Fitting a helical minibinder to a bacterial methyltransferase

How do you bind a surface where greasy side chains sit right beside charged ones? Covering a hydrophobic patch is favorable, but taking water away from a neighboring charge has a cost. That was the problem posed by this site on a methyltransferase from an Erysipelotrichaceae bacterium, where isoleucines and phenylalanines lie among lysines and arginines.

Here is the target sequence: MSYDYLPNTNIKLKQLDDMFKMNTDTHLLGNYIDIRPNDVILDIGTNNGALLLYASRHKYKKLIGVDINKKALQCAKENFKLNNIDVEIYNIKVQDLKIDNVDVIICNPPYFTNEKFINKKDEILNARHDIELSLNDLFKSYRSLLKDSGRIYMIYRASKILDIFKYSELHKIKIRKMKFVYDARKDNAISVLLELGKGINTNVIIEKALVINNEEN

And here is the starting design, a 94-residue minibinder: SVEERIDKKIDELIKLLLALFKEADNTIDIDIVDKAFDKVLKKTGEIAKEAEEKLEDDDLREDVLGFLQYIQQVGDETVLEAEQKAAAAAAASS

The two are predicted to dock like this:
Amino acid sequence: MSYDYLPNTNIKLKQLDDMFKMNTDTHLLGNYIDIRPNDVILDIGTNNGALLLYASRHKYKKLIGVDINKKALQCAKENFKLNNIDVEIYNIKVQDLKIDNVDVIICNPPYFTNEKFINKKDEILNARHDIELSLNDLFKSYRSLLKDSGRIYMIYRASKILDIFKYSELHKIKIRKMKFVYDARKDNAISVLLELGKGINTNVIIEKALVINNEEN
Amino acid sequence: SVEERIDKKIDELIKLLLALFKEADNTIDIDIVDKAFDKVLKKTGEIAKEAEEKLEDDDLREDVLGFLQYIQQVGDETVLEAEQKAAAAAAASS
């Protein structure tokens, strides 16, 4: 187990040596969220707690983390203790979570676009067809957990925005804002930061793009 | 190539995940299931480290990391279900 700092912060955390998607997406989403003093915040798939640590820089009412990964949650508890924050932790499937009064949901879900990995996913599902971690299930959870006045912050692969639109329509989760993320070395957006909430899709605010790996900034 | 090496390691990882599925189906001894999952986690970490350090294609690197996260979530769900099955078996026998 080793220590790192969340980028551009004083926040210290331990990471598991086995695996952690310590990544640009966590940093991007962590700086995108807007937290208000009376917010109850839920991080779906909290892992080592990094996004809740980002959220803890704001005034808030309560922090809640849910994850099925027991080892990751043990690491998260250590990180919350290191930073003197109190977080309510649940080691269950998000579909089984029974809480109310959630003002903000944060989620950095897994995604991949390469045809090879889609085919490899199919191999796994053929072996165990009753295991499905889907964007549909995620949006269903958003609908059931979020207050009517609440909001969701998520990041996803930009090229998969039509999947986001599909499930936002299906579950009446309005896309309010989009911020596309570009790598300065590339022509096309790599990721999209999203603010969502309950409602039907109408006009969307397309925020100024974020450019990373820009040596001038 | 780094890409070919990572692809082969991912195929090995999938075999470890399938072995985890078999152990979870064949026993209520959670220590056996946990040991099978530890192999999945270790291999996932090795691939993630190599992808982060050596994969130059950012899109491929993000897809690898996303797929590894998916694998880990599938494994976590498998272990949770095995734990619930073991707990149910203990309750039924008391």

Every structure and every effect on binding described here came from computation, not experiment. The binder met the target mainly through helices 1 and 3. Each trial changed the running best, and mutations always refer to the binder.

The first trial was D25I, replacing a helix 1 aspartate that had no consistent contact with the target. With D25I in the sequence, predicted affinity was about the same. The isoleucine found no steady partner either, and the starting design stayed in place.

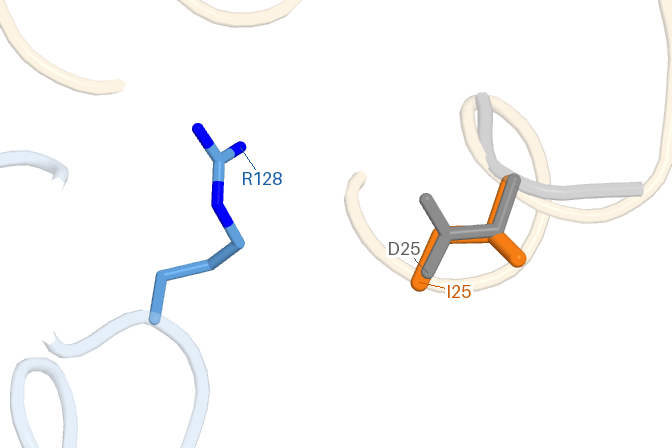
Binder mutation D25I near target R128, with the old side chain in gray, the new one in orange and the target in blue. Here and below, any dashes link polar atoms that lie close in one sampled model; some don't hold up in repeat predictions, and the text doesn't count them.

Next came E77A, in helix 3. This glutamate lay against target K93 and I131 and formed a salt bridge with the lysine. E77A was expected to improve binding greatly, and it became the running best. The alanine kept only the I131 contact. Elsewhere, binder D25 gained a salt bridge to target R128, binder Y70 a hydrogen bond to target E132, and binder E81 packing against target K93. Perhaps holding a carboxylate beside an isoleucine had cost more than the salt bridge repaid, and the small methyl group let the helix settle.

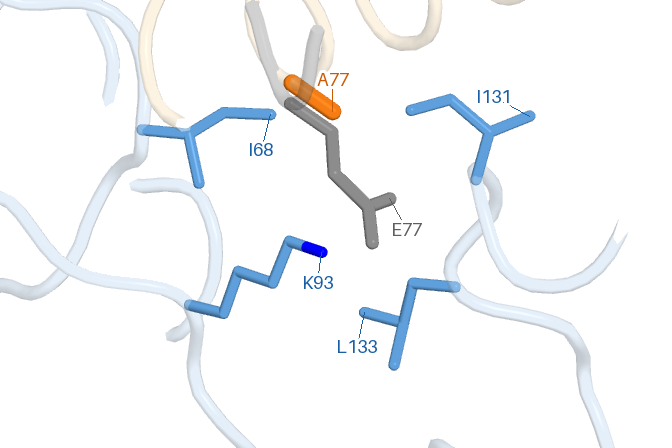
E77A among target residues I68, K93, I131 and L133.

E62Q removed the charge from a helix 3 glutamate that only grazed target R157. The modelled interaction kept roughly the strength of the running best. Glutamine made the same glancing contact, suggesting that the charge mattered little here, and it was not retained.

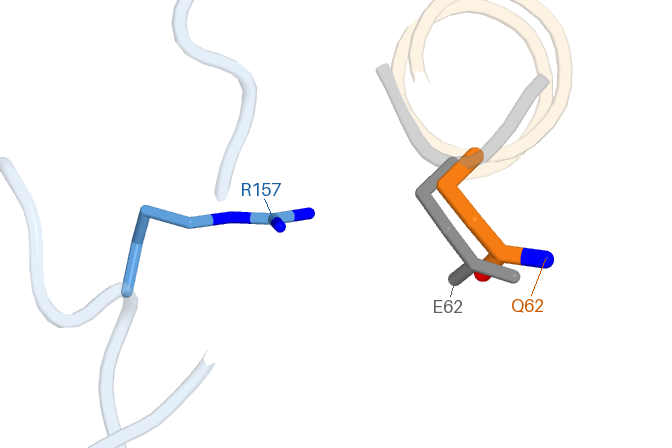
E62Q beside target R157.

D58E lengthened an acid near the start of helix 3. The aspartate formed a salt bridge with target R185, rested on K186 and sat near the like charge of D183. According to the structural model, D58E left binding essentially unaffected. Glutamate bridged to both basic residues but remained near target D183. Exposed ion pairs often add little, which may be why the extra one made no difference. The aspartate stayed.

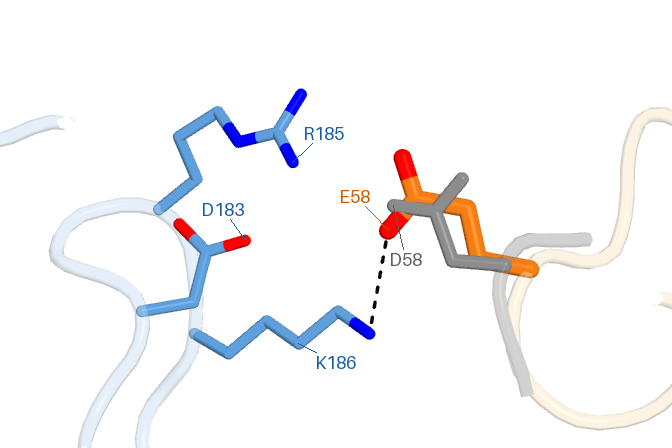
D58E with target D183, R185 and K186.

D76K reversed a charge in helix 3, where the aspartate touched target I68 and N69 and hydrogen-bonded to the latter. For this variant, predicted binding persisted about unchanged, so the mutation was set aside. Lysine touched both residues without the hydrogen bond, and binder E83 lost its salt bridge to target K70. Apparently neither polar contact was indispensable.

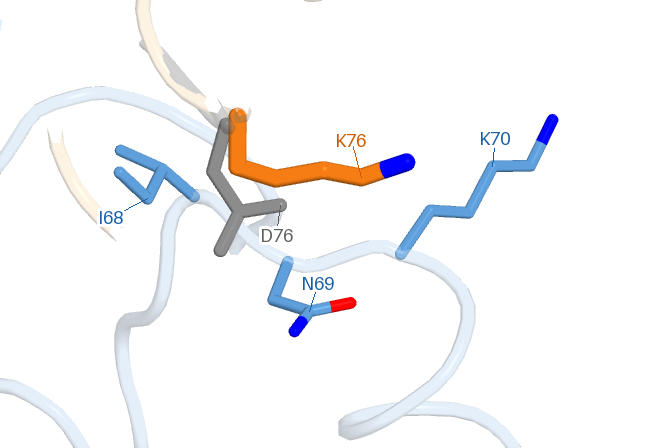
D76K next to target I68, N69 and K70.

Then came a pair, A48L + Q73W. The helix 2 alanine touched target F20, and the helix 3 glutamine lay against target P110. Once both mutations were in, computed affinity hardly moved, and neither was kept. Leucine still met F20, while tryptophan reached target I68, K93, I131, E132 and L133. However, binder Y70 and A77 lost packing against target E132 and I131, respectively, and binder E81 shifted its packing from target K93 to I131. The variant may simply have traded old contacts for new ones.

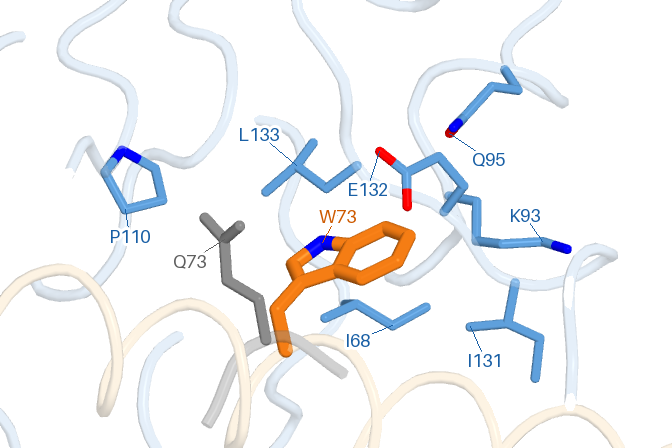
Q73W with target residues including I68, K93, P110, I131 and E132.

Y70H + A77Q changed two positions in helix 3. The tyrosine lay against target F112, K121 and E132, with a hydrogen bond to E132, and the alanine touched target I131. The pair was expected to weaken binding severely and was dropped. The binder could not be placed reliably on the target, so there were no new contacts to interpret. A smaller, more polar ring at 70 or a longer polar side chain at 77 could each have hurt, but this trial could not separate them.

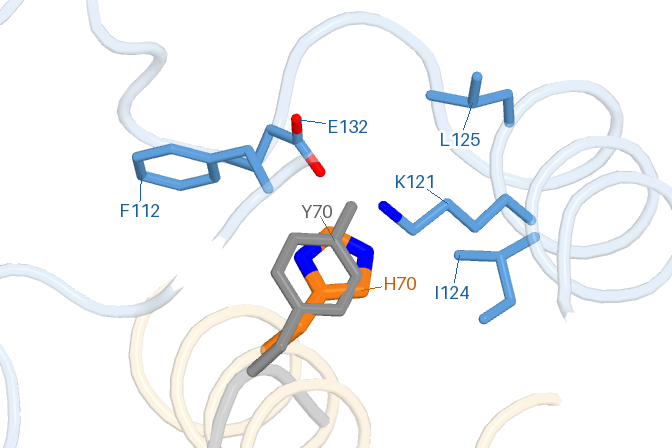
Y70H with target F112, K121, I124, L125 and E132.

Farther along helix 3, L80Q replaced a leucine that rested on target I68 and I92. The modelled interaction lost a great deal of strength against the running best, so leucine stayed. Glutamine gave up that packing for a hydrogen bond to the backbone of target N91. Binder D38 and L41 gained contacts with target K71, but binder Y70, Q73 and E81 lost contacts of their own. The likely lesson is that a hydrogen bond could not replace nonpolar cover for those isoleucines.

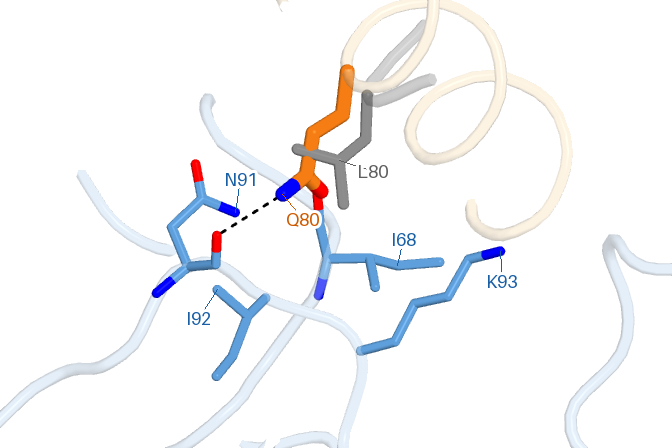
L80Q near target I68, N91, I92 and K93.

T78W put a large ring in place of a helix 3 threonine that just brushed target R128 and I131. In the model, binding was largely unaffected, and the mutation was not carried forward. For all its size, tryptophan engaged those residues no further. Small changes elsewhere may have cancelled, as binder D38 gained a salt bridge to target K71 while binder D25 lost its bridge to target R128.

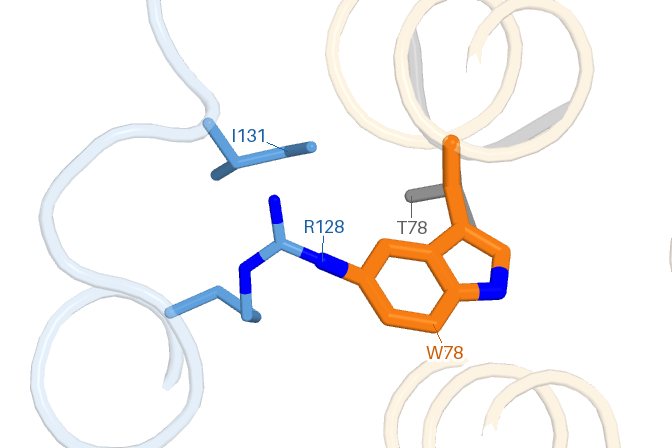
T78W alongside target R128 and I131.

Back in helix 1, I14L moved the branch point of a side chain lying against target K120 and I124. For this variant, predicted binding held about level. Leucine kept both partners, although binder D7 lost a salt bridge to target K120 and binder F67 lost contact with target K121. Either aliphatic shape seemed to serve, and isoleucine remained.

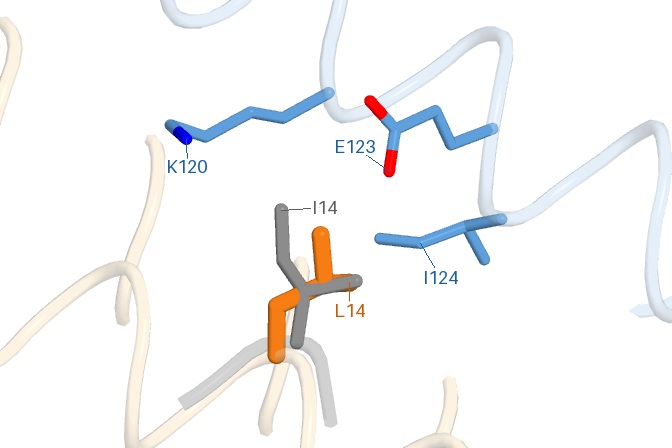
I14L with target K120, E123 and I124.

Y70W returned to the helix 3 tyrosine that touched target F112, K121 and E132 and hydrogen-bonded to that glutamate. Once Y70W was in the sequence, predicted affinity was much higher, and it joined E77A in the running best. Tryptophan preserved those contacts, hydrogen bond included, and also reached target I124 and L125. An indole offers a broader nonpolar face while still carrying a hydrogen bond donor, which probably suited a hydrophobic pocket with an acid at its edge.

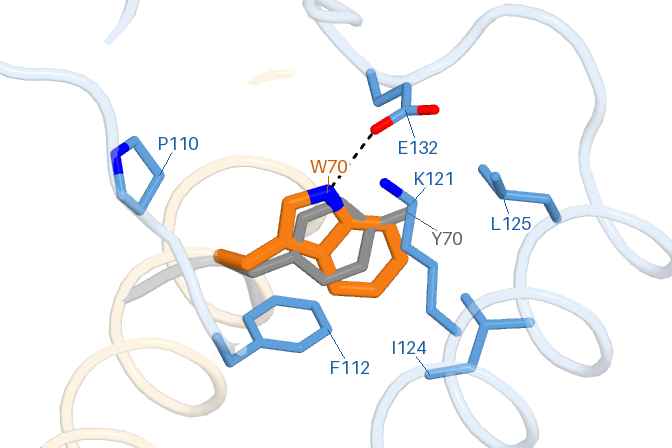
Y70W among target P110, F112, K121, I124, L125 and E132.

L41H altered a helix 2 leucine that had no stable target contact in the running best. It was expected to leave binding much as it was, and it was not adopted. Histidine did touch target D18 and hydrogen-bond to its side chain and backbone, but those bonds may have been worth little more than the ones to water they replaced.

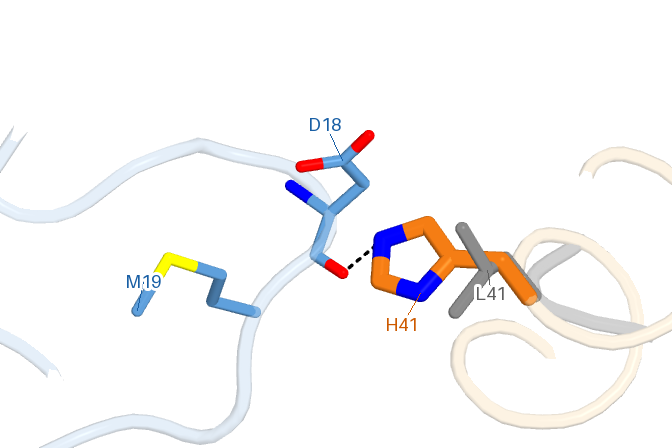
L41H beside target D18 and M19.

V64T + D76A combined two helix 3 mutations. The valine rested on target F117, while the aspartate touched target I68 and N69 and hydrogen-bonded to N69. The modelled interaction gained strength, and this variant became the running best. Threonine still met F117, and alanine kept both neighbors without the hydrogen bond. Binder Q69 and T78 picked up packing against target P110 and R128, respectively, while binder L60 eased away from F117. Since D76K had changed little, losing the negative charge seemed an incomplete explanation. A small side chain at 76 may have helped, but neither mutation was tested alone.

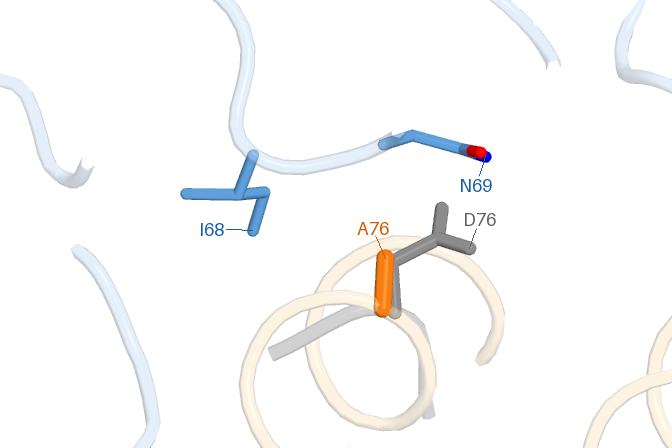
D76A next to target I68 and N69.

L60F enlarged a helix 3 leucine that now only skimmed target N114, K116 and F117. According to the structural model, binding was about the same, so leucine was kept. Phenylalanine settled against F117, and binder D7 gained a salt bridge to target K120. The contacts did not explain the lack of benefit.

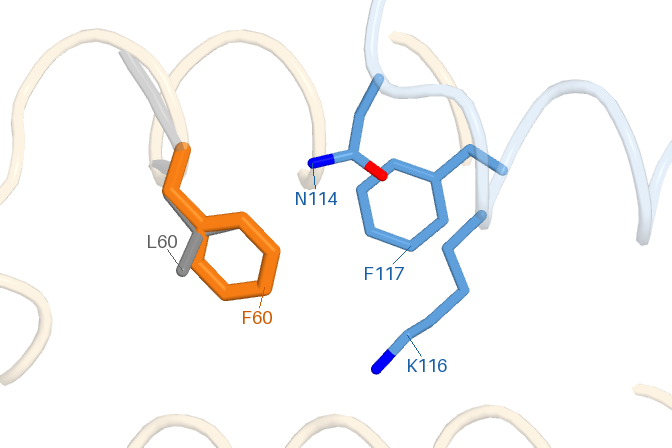
L60F near target N114, K116 and F117.

V74W replaced a helix 3 valine that sat against target I131. For this variant, predicted binding deteriorated sharply, and the mutation was discarded. Tryptophan touched target I124, L125, R128, H129, I131 and E132. Yet despite some gains elsewhere, binder F21, W70 and T78 lost packing against target A127, P110 and R128, respectively. A second bulky ring one turn from W70 probably crowded an interface that already fitted closely.

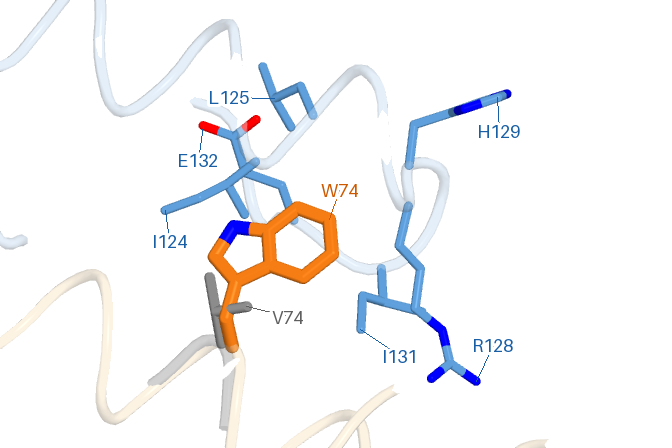
V74W among target I124, L125, R128, H129, I131 and E132.

L18H changed a helix 1 leucine in faint contact with target A127. With L18H in place, computed affinity was about unchanged, and the running best stood. Histidine only brushed target I124 and A127, while binder F21 and T78 lost packing against target A127 and R128. This position seemed too peripheral to matter much.

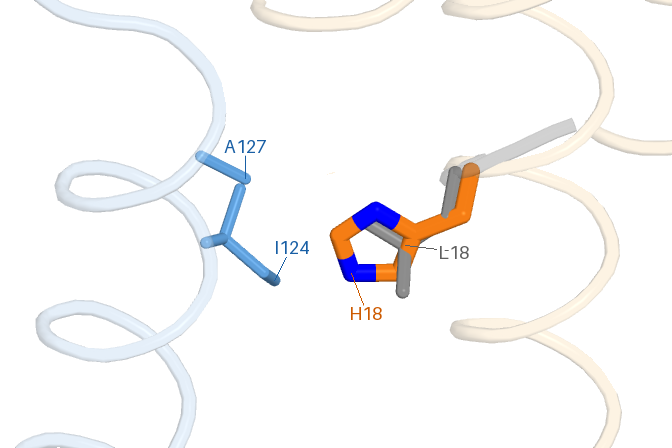
L18H beside target I124 and A127.

The best design overall carried V64T + Y70W + D76A + E77A. It had a confidently modelled interface and was predicted to bind far better than the starting design.

Its sequence was: SVEERIDKKIDELIKLLLALFKEADNTIDIDIVDKAFDKVLKKTGEIAKEAEEKLEDDDLREDTLGFLQWIQQVGAATVLEAEQKAAAAAAASS

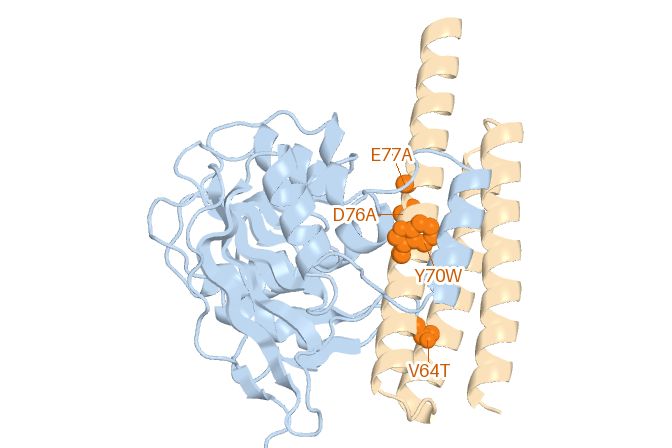
The whole final complex, with the target in pale blue, the binder in pale orange and the side chains changed from the start as orange spheres.

So what did this target want? The predictions favored closely fitted, mostly nonpolar side chains along binder helix 3. That meant tryptophan at 70, covering target F112, I124 and L125 while hydrogen-bonding to E132, a compact valine at 74 and alanine at 77 against target I131, and leucine at 80 over target I68 and I92. Threonine at 64 and alanine at 76 were favored as a pair.

Around that core, binder I10, I14, L17, F21 and F67 covered the target stretch from F117 to R128, binder D63 hydrogen-bonded to target T113 and N114, and binder acids such as D11 and E81 paired with the target's basic residues. Most of these were never varied, so their importance was only inferred from the model.

The predictions argued against a bulky ring at 74, a polar side chain at 80, glutamate at 77, and histidine at 70 combined with glutamine at 77. Extra salt bridges and hydrogen bonds at the rim brought little. What they favored was matching the size and polarity of each central side chain to the space the target offered.